Designing a minibinder against a Cytophagales response regulator receiver protein

Target sequence: MAKIEKILFVDDDTICAYLNVTLVEGLGIAEEVMSINSAEEALQYIQEHYSGKAAFVREHPDLIFLDIKMPGMDGFEFLQELEGLKQVDRNRFLIIMLTASLNPGDKEKAACQSDKLFACLSKPLVEADVKKLLKGLLQAG

Starting binder: SLTWRARKLDTPAARQRLLTSLAASMQRYFPDADPAAIRAFLLGRDSPETRELRRRFAEVFGEDNVAVVRAPFAGQ

Predicted structure:
């Protein structure tokens, strides 16, 4: 299987970020795995790295795992800001929303049905969920 | 803010920064816990306090992740 070029976690929670990065690194499915703990820095990173069309067609898009609850700018506000970045090529990555909620509210349930998200998953990430996600990538391709 | 990459835990300074960050994050999950007990838990030390923290950690993050969170500090 061709590796995903980059997997990015956007999460201010150091424990969850460490656990998620460690899991995905151990699976060997990506060339690079990283975490950014600030929504504002993540938007800047996306703008700097995903603006304009890719020079080459890649077999798999990059994956961005996005925590719903972050101080300052939550995951929903993040998606709204991202939509405003016209120069960003949305075809270069897929967004997976992460939630810790055992009882997600109506707003969270509605957001997980959005066509702007590839999936919604619980945190911390587990191997079974990653396997399911990769299966979905292969079937969509 | 902190940008984390999976590589480069090969220096004492990098391990200490990770320990400090993980301890601060754990304190937010368990605000009543003694900060010294949190650090002792991450370092793999055994005491009545760290056994209780182990149980509380596993309840929130899963049993398999106890070893994962302690791994950078093995042989401290």
């Amino acid at each position: 299987m061709a590796k995903i070029e980059k997997i990015l976690f956007v999460d201010d929670d150091t424990i969850c970020a460490y656990l998620n990065v460690t899991l995905v690194e151990g699976l060997g499915i990506a060339e690079e795995v990283m975490s950014i703990n600030s929504a504002e820095e993540a938007l800047q990173y996306i703008q700097e790295h995903y603006s304009g069309k890719a020079a080459f067609v890649r077999e798999h898009p990059d994956l961005i795992f996005l925590d719903i609850k972050m101080p300052g700018m939550d995951g929903f506000e993040f998606l709204q800001e991202l939509e405003g970045l016209k120069q960003v090529d949305r075809n270069r990555f897929l967004i997976i929303m992460l939630t810790a909620s055992l009882n997600p509210g109506d707003k969270e349930k509605a957001a997980c049905q959005s066509d702007k998200l590839f999936a919604c998953l619980s945190k911390p990430l587990v191997e079974a969920d990653v396997k399911k996600l990769l299966k979905g990538l292969l079937q969509a391709g | 803010s902190l940008t984390w990459r999976a590589r480069k835990l090969d220096t004492p300074a990098a391990r200490q920064r990770l320990l400090t960050s993980l301890a601060a994050s754990m304190q937010r999950y368990f605000p009543d816990a003694d900060p010294a007990a949190i650090r002792a838990f991450l370092l793999g030390r055994d005491s009545p306090e760290t056994r209780e923290l182990r149980r509380r950690f596993a309840e929130v993050f899963g049993e398999d992740n106890v070893a994962v969170v302690r791994a950078p500090f093995a042989g401290q």

All structures and binding effects here are computed, and none was measured in an experiment.

Trial 1. The binder's changes are p.Asn65Asp in helix 4 and p.Pro72Tyr in the following loop, where the old residues touch target Leu19 and Tyr18, respectively. The pair is predicted to impair binding severely, so the starting design remains the incumbent. No reliable complex emerges; a charge beside greasy Leu19 or a bulky ring against Tyr18 could be responsible.

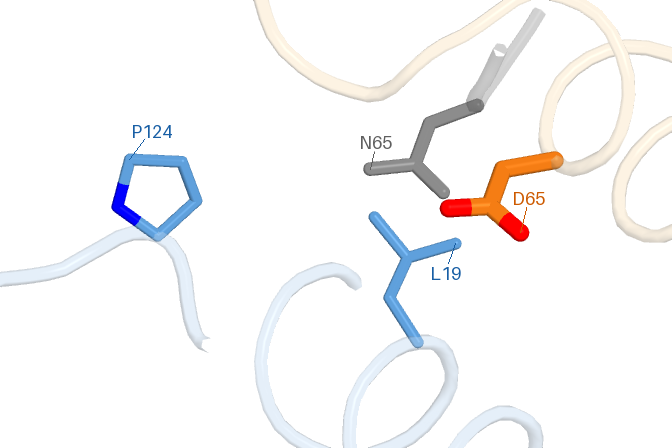
Change p.Asn65Asp near target Leu19 and Pro124, with the old side chain gray, the new one orange and target residues blue. Dashes in these pictures mark polar contacts in a single prediction; only those that persist from model to model count as bonds in the text.

Trial 2. Next come p.Phe61Ile and p.Val69Pro. In helix 3, Phe61 covers target Ile15, Cys16 and Leu19, while Val69 only grazes Tyr18 and Leu19. The predicted harm is large, and the binder's placement becomes uncertain. Isoleucine may cover too little of this hydrophobic patch, or proline may distort helix 4.

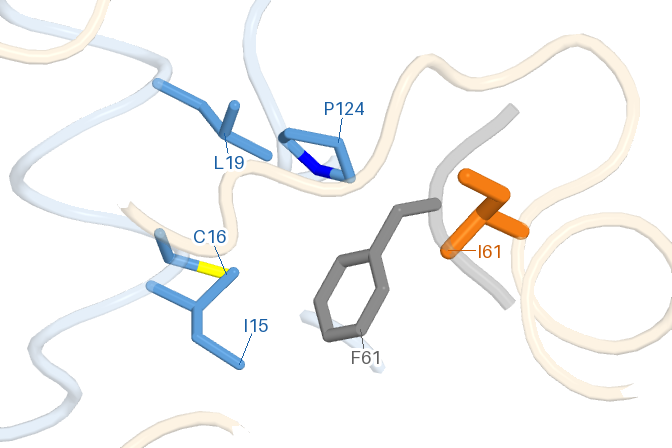
Change p.Phe61Ile, laid onto the earlier pose, with target Ile15, Cys16, Leu19 and Pro124.

Trial 3. The changes p.Trp4Leu and p.Ala6Leu fall in the binder's N-terminal loop. Trp4 lies against target Tyr18 and Val21 and pairs its backbone with Ser35; Ala6 touches Glu25. Together they are predicted to improve binding, and this becomes the incumbent. Leu4 keeps Tyr18 and the backbone bond, while Leu6 spreads across target Tyr18, Val21, Thr22 and Glu25. Binder Arg7 also gains a salt bridge to Glu25. The leucines probably fill this helical face better.

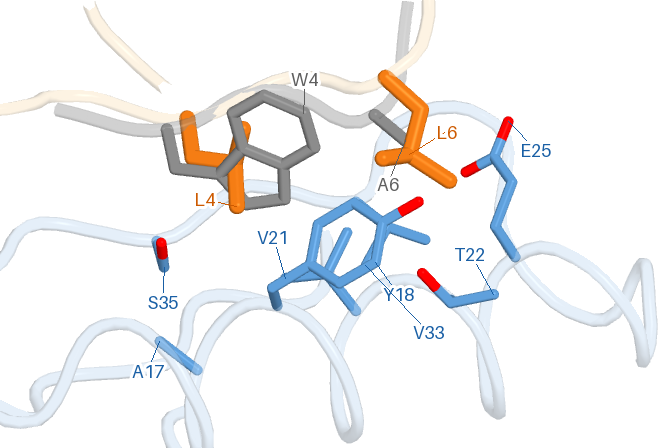
Changes p.Trp4Leu and p.Ala6Leu with target Tyr18, Val21, Thr22, Glu25 and Ser35.

Trial 4. This combines p.Leu2Gly and p.Ser21Gly. Leu2 hydrogen-bonds through its backbone to target Asn37, and Ser21 in helix 1 bonds to target Thr14. The changes are predicted to be harmless but bring no gain, so the incumbent stays. Gly2 keeps the backbone pairing with Asn37 and adds a bond to Glu41, while Gly21 nearly lets go of Thr14. Neither old side chain seems essential.

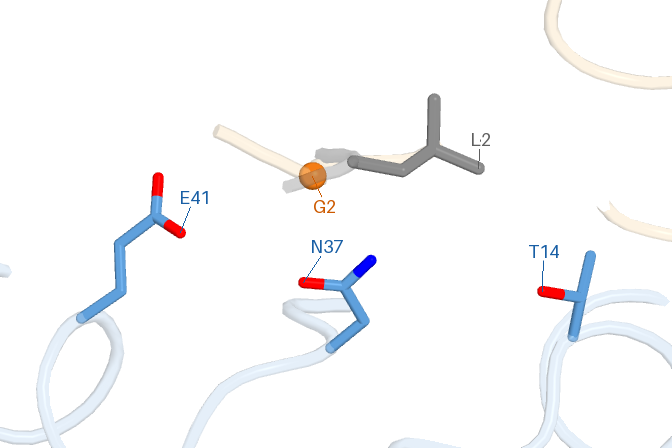
Change p.Leu2Gly with target Thr14, Asn37 and Glu41.

Trial 5. With p.Leu22Phe and p.Phe57Ser, two binder residues touching target Ile15 are replaced; Leu22 also meets Thr14. Predicted binding suffers badly. Phe22 extends to target Tyr18, but Ser57 makes no lasting contact, and the binder's N-terminal loop loses its backbone bonds to Ser35 and Asn37. Crowding at 22 or a cavity at 57 might shift the binder.

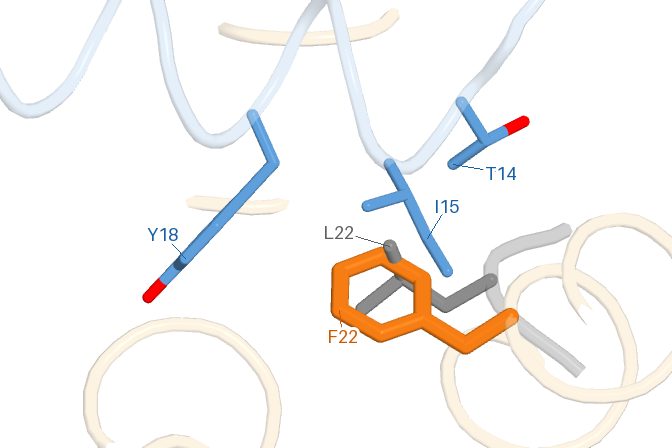
Change p.Leu22Phe with target Thr14, Ile15 and Tyr18.

Trial 6. Here the changes are p.Leu4Ser and p.Phe57Tyr. Leu4 contacts target Tyr18 and Ser35, and Phe57 contacts Ile15. This is predicted to be harmful. Tyr57 still reaches Ile15, but Ser4 merely brushes target Met34 and Ser35, and the loop's bonds to Ser35, Asn37 and Glu41 disappear. Serine may be too small and polar to anchor the loop, though tyrosine could share the blame.

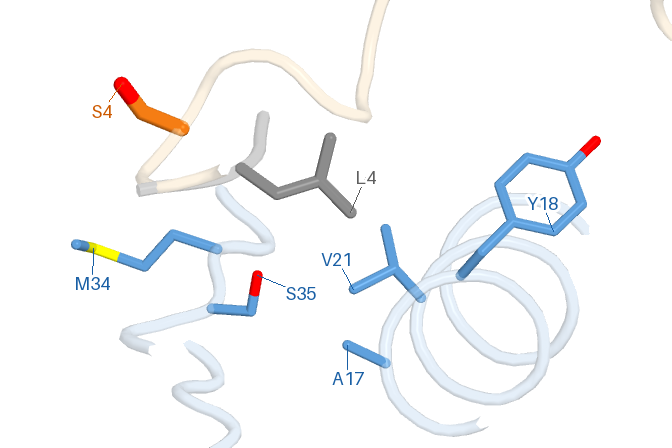
Change p.Leu4Ser with target Tyr18, Val21, Met34 and Ser35.

Trial 7. The pair is p.Leu6Glu and p.Val68Thr. Leu6 spans the target helix from Tyr18 to Glu25; Val68 touches Leu19 and Thr22, with a backbone bond to Tyr18. The changes are predicted to impair binding. The binder shifts, Glu6 leaves the surface, and Thr68 keeps Leu19 and Thr22 without the Tyr18 bond. Glutamate plausibly suits neither the hydrophobic patch nor the target's acidic Glu25.

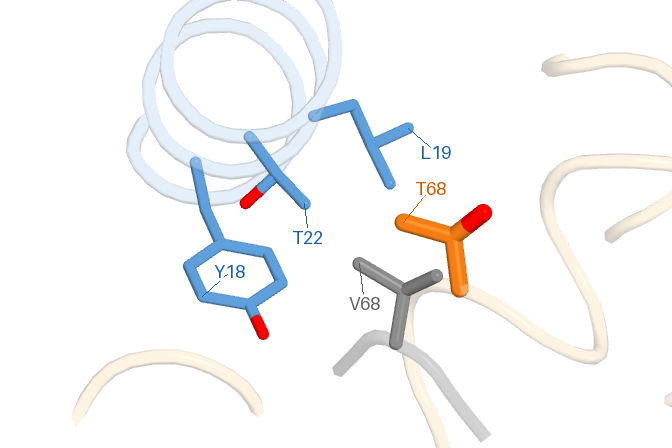
Change p.Val68Thr with target Tyr18, Leu19 and Thr22.

Trial 8. This one brings p.Thr3Ile, p.Lys8Asp and p.Ser21Gly. Thr3 skims the target strand from Met34 to Ile36, Lys8 has no stable partner, and Ser21 bonds to Thr14. The set is predicted to be helpful and is carried forward. Ile3 settles against Met34, Asp8 stays free, and Gly21 gives up its bond. Binder Leu4 gains target Ala17, and binder Arg7 moves its salt bridge from Glu25 to Glu32. Hydrophobic contact with Met34 is a reasonable explanation, but no change is isolated.

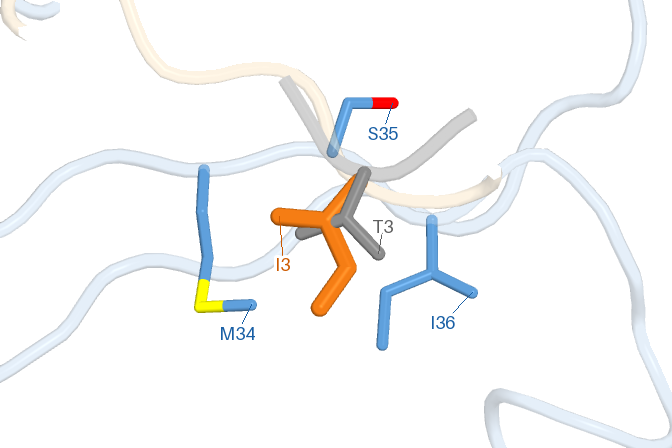
Change p.Thr3Ile with target Met34, Ser35 and Ile36.

Trial 9. The changes are p.Leu2Pro and p.Val68Arg. Leu2 meets target Asn37 and Glu41, and Val68 meets Tyr18, Leu19 and Thr22. Predicted binding is essentially unchanged, and the incumbent stands. Pro2 preserves both interactions. Arg68 loses Tyr18 but retains Leu19 and Thr22, perhaps using its aliphatic stem in place of valine.

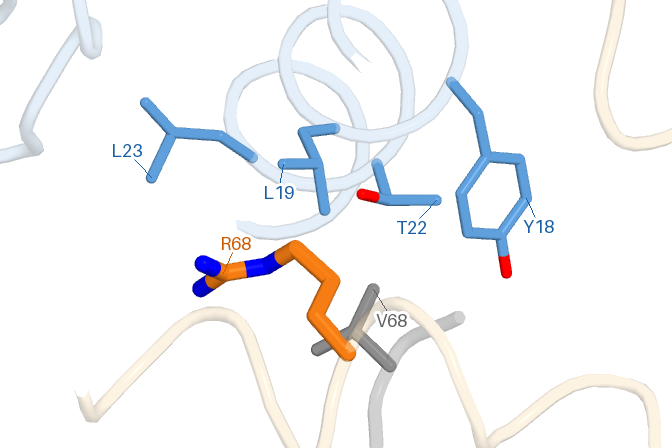
Change p.Val68Arg with target Tyr18, Leu19, Thr22 and Leu23.

Trial 10. Now p.Leu4Lys, p.Arg5Met and p.Met26Leu arrive together. Leu4 contacts target Ala17, Tyr18 and Ser35; Arg5 forms a salt bridge with Glu32 and touches Met34; Met26 touches Ile15. The combination is predicted to be harmful. Leu26 keeps Ile15, but Lys4 and Met5 both disengage. Adding charge at a hydrophobic site while removing a salt bridge probably dislodges the loop.

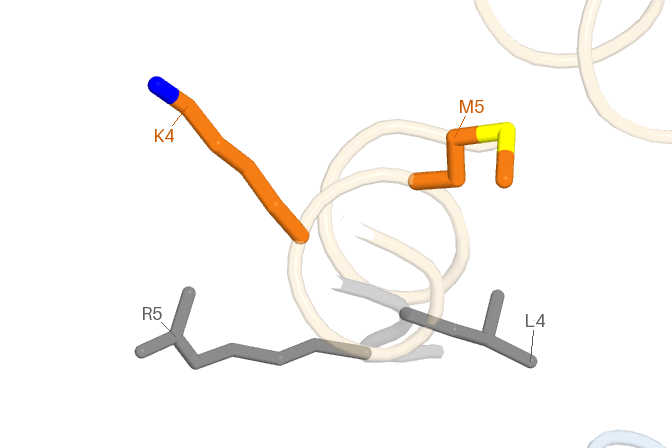
Changes p.Leu4Lys and p.Arg5Met, with the old binder laid onto the new pose and no target residue near enough to draw.

Trial 11. The reversion p.Leu4Trp accompanies p.Phe57Thr. Leu4 sits at target Ala17, Tyr18 and Ser35, and Phe57 at Ile15. They are predicted to impair binding sharply. Trp4 keeps those contacts and adds Val21, whereas Thr57 loses Ile15. Since the starting design accommodates Trp4, the missing ring at 57 is the likelier cause.

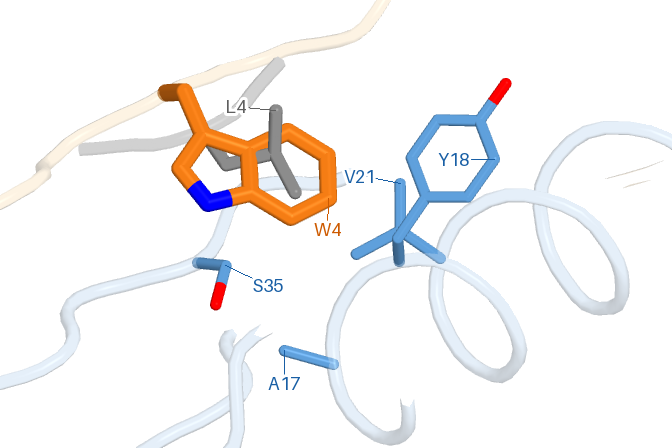
Change p.Leu4Trp with target Ala17, Tyr18, Val21 and Ser35.

Trial 12. This time p.Leu2Gly comes with p.Pro12Ala. Leu2 contacts target Asn37 and Glu41, while Pro12 in helix 1 has no persistent target contact. The pair is predicted to improve binding and gives the new incumbent. Gly2 keeps Asn37 and hydrogen-bonds through its backbone to Glu41; Ala12 remains off the interface. The same glycine brings no net gain in trial 4, so contacts alone do not explain this result.

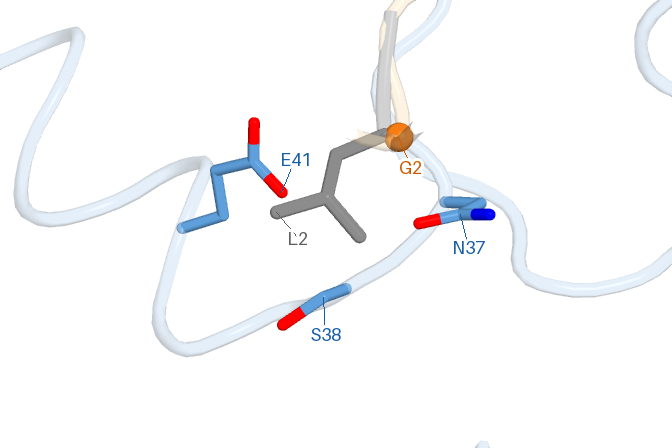
Change p.Leu2Gly with target Asn37, Ser38 and Glu41.

Trial 13. The changes are p.Leu4Pro, p.Ser25Glu and p.Phe57Gln. Leu4 touches target Ala17 and Tyr18 and pairs with Ser35, Ser25 bonds to Asp13, and both Ser25 and Phe57 touch Ile15. The set is predicted to be very harmful, with no trustworthy arrangement of the complex. Each is suspect: proline lacks a backbone NH, glutamate may repel Asp13, and glutamine puts polarity beside Ile15.

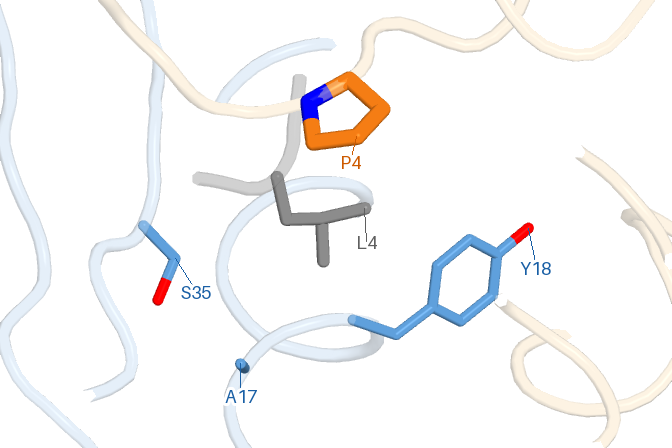
Change p.Leu4Pro, laid onto the earlier pose, with target Ala17, Tyr18 and Ser35.

Trial 14. Here p.Ser25Glu joins p.Tyr29His and p.Asn65Leu. Ser25 and Tyr29 both bond to target Asp13 and touch Ile15, and Asn65 touches Leu19. These changes are predicted to impair binding. Glu25 of the binder puts negative charge close to Asp13, His29 keeps its bond but loses Ile15, and Leu65 stays at Leu19 while binder Phe61 loses it. Charge repulsion is the most apparent liability.

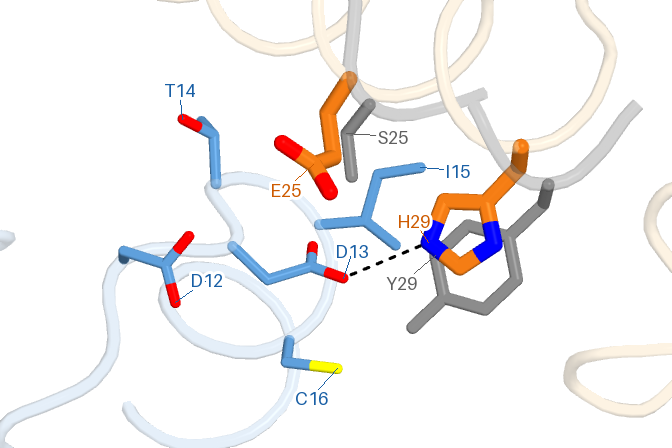
Changes p.Ser25Glu and p.Tyr29His with target Asp12, Asp13 and Ile15.

Trial 15. The reversion p.Leu6Ala is paired with p.Leu9Phe. Leu6 covers target Tyr18, Val21, Thr22 and Glu25, while Leu9 hardly reaches Tyr18. The predicted effect is harmful. Phe9 does engage Tyr18, but Ala6 retains only Glu25. The new ring apparently cannot replace the lost coverage, which fits a role for Leu6 in trial 3.

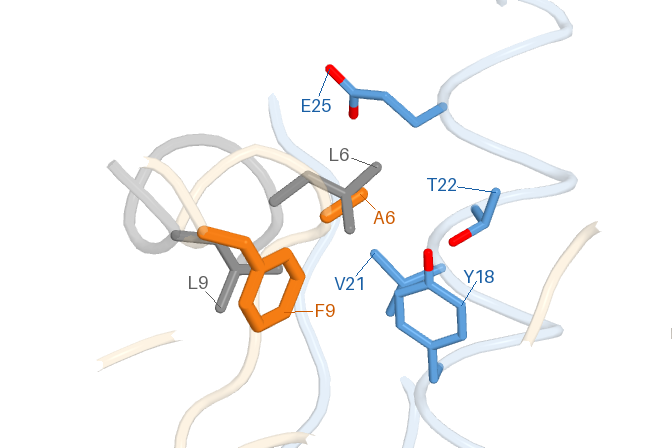
Changes p.Leu6Ala and p.Leu9Phe with target Tyr18, Val21, Thr22 and Glu25.

Trial 16. The changes are p.Tyr29Arg, p.Val60Ile and p.Val69Ile. Tyr29 contacts target Asp13 and Ile15, Val60 has no regular partner, and Val69 grazes Tyr18. They are predicted to be harmless, without displacing the incumbent. Arg29 forms a salt bridge with Asp13 but loses Ile15, Ile60 brushes target Pro124, and Ile69 reaches Ile15, Tyr18 and Leu19. Gains and losses may simply cancel.

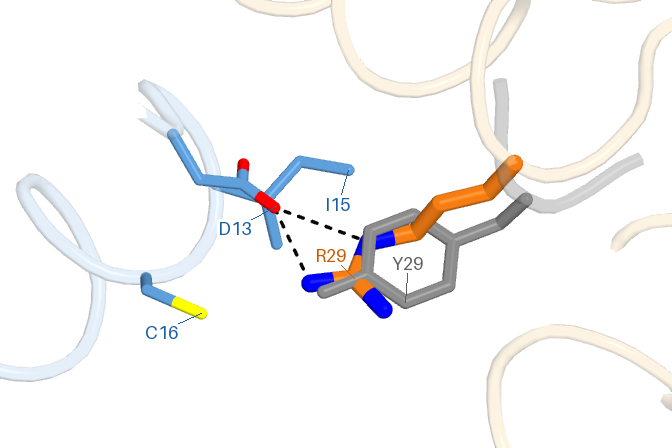
Change p.Tyr29Arg with target Asp13, Ile15 and Cys16.

The best design is that of trial 12, with a confidently modelled interface and predicted binding far better than the start. It carries p.Leu2Gly, p.Thr3Ile, p.Trp4Leu, p.Ala6Leu, p.Lys8Asp, p.Pro12Ala and p.Ser21Gly.

Final binder: SGILRLRDLDTAAARQRLLTGLAASMQRYFPDADPAAIRAFLLGRDSPETRELRRRFAEVFGEDNVAVVRAPFAGQ

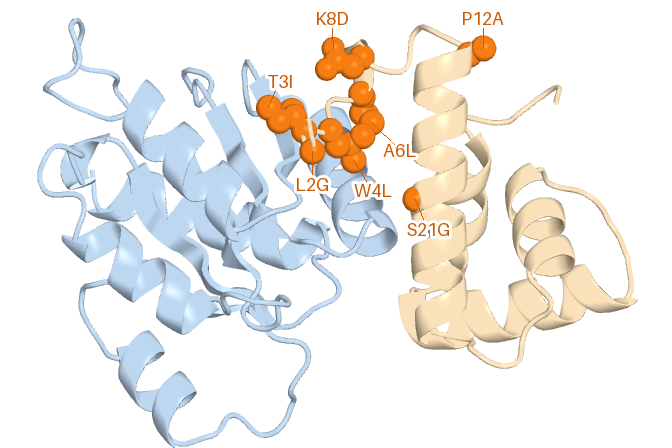
The final complex, with the target pale blue, the binder pale orange and side chains that differ from the start as orange spheres.

The predictions favor hydrophobic coverage of the target helix bearing Ile15, Tyr18 and Leu19. Binder Leu22, Met26, Phe57 and Phe61 surround Ile15, and Leu4, Leu6 and Leu18 meet Tyr18. Alongside, they favor a loop whose backbone pairs with target Ser35 and Asn37, with Ile3 against Met34 and Arg5 and Arg7 facing Glu32. Target Asp13 suits hydrogen-bond donors such as binder Ser25 and Tyr29, and also accepts arginine at 29. Binder positions 2, 21 and 68 appear tolerant.

Although changes are always tested in groups, the predictions argue against small or polar replacements for Leu4, Leu6 and Phe57, acidic side chains facing target Asp13, Leu19 or Glu25, and proline at binder positions 4 or 69.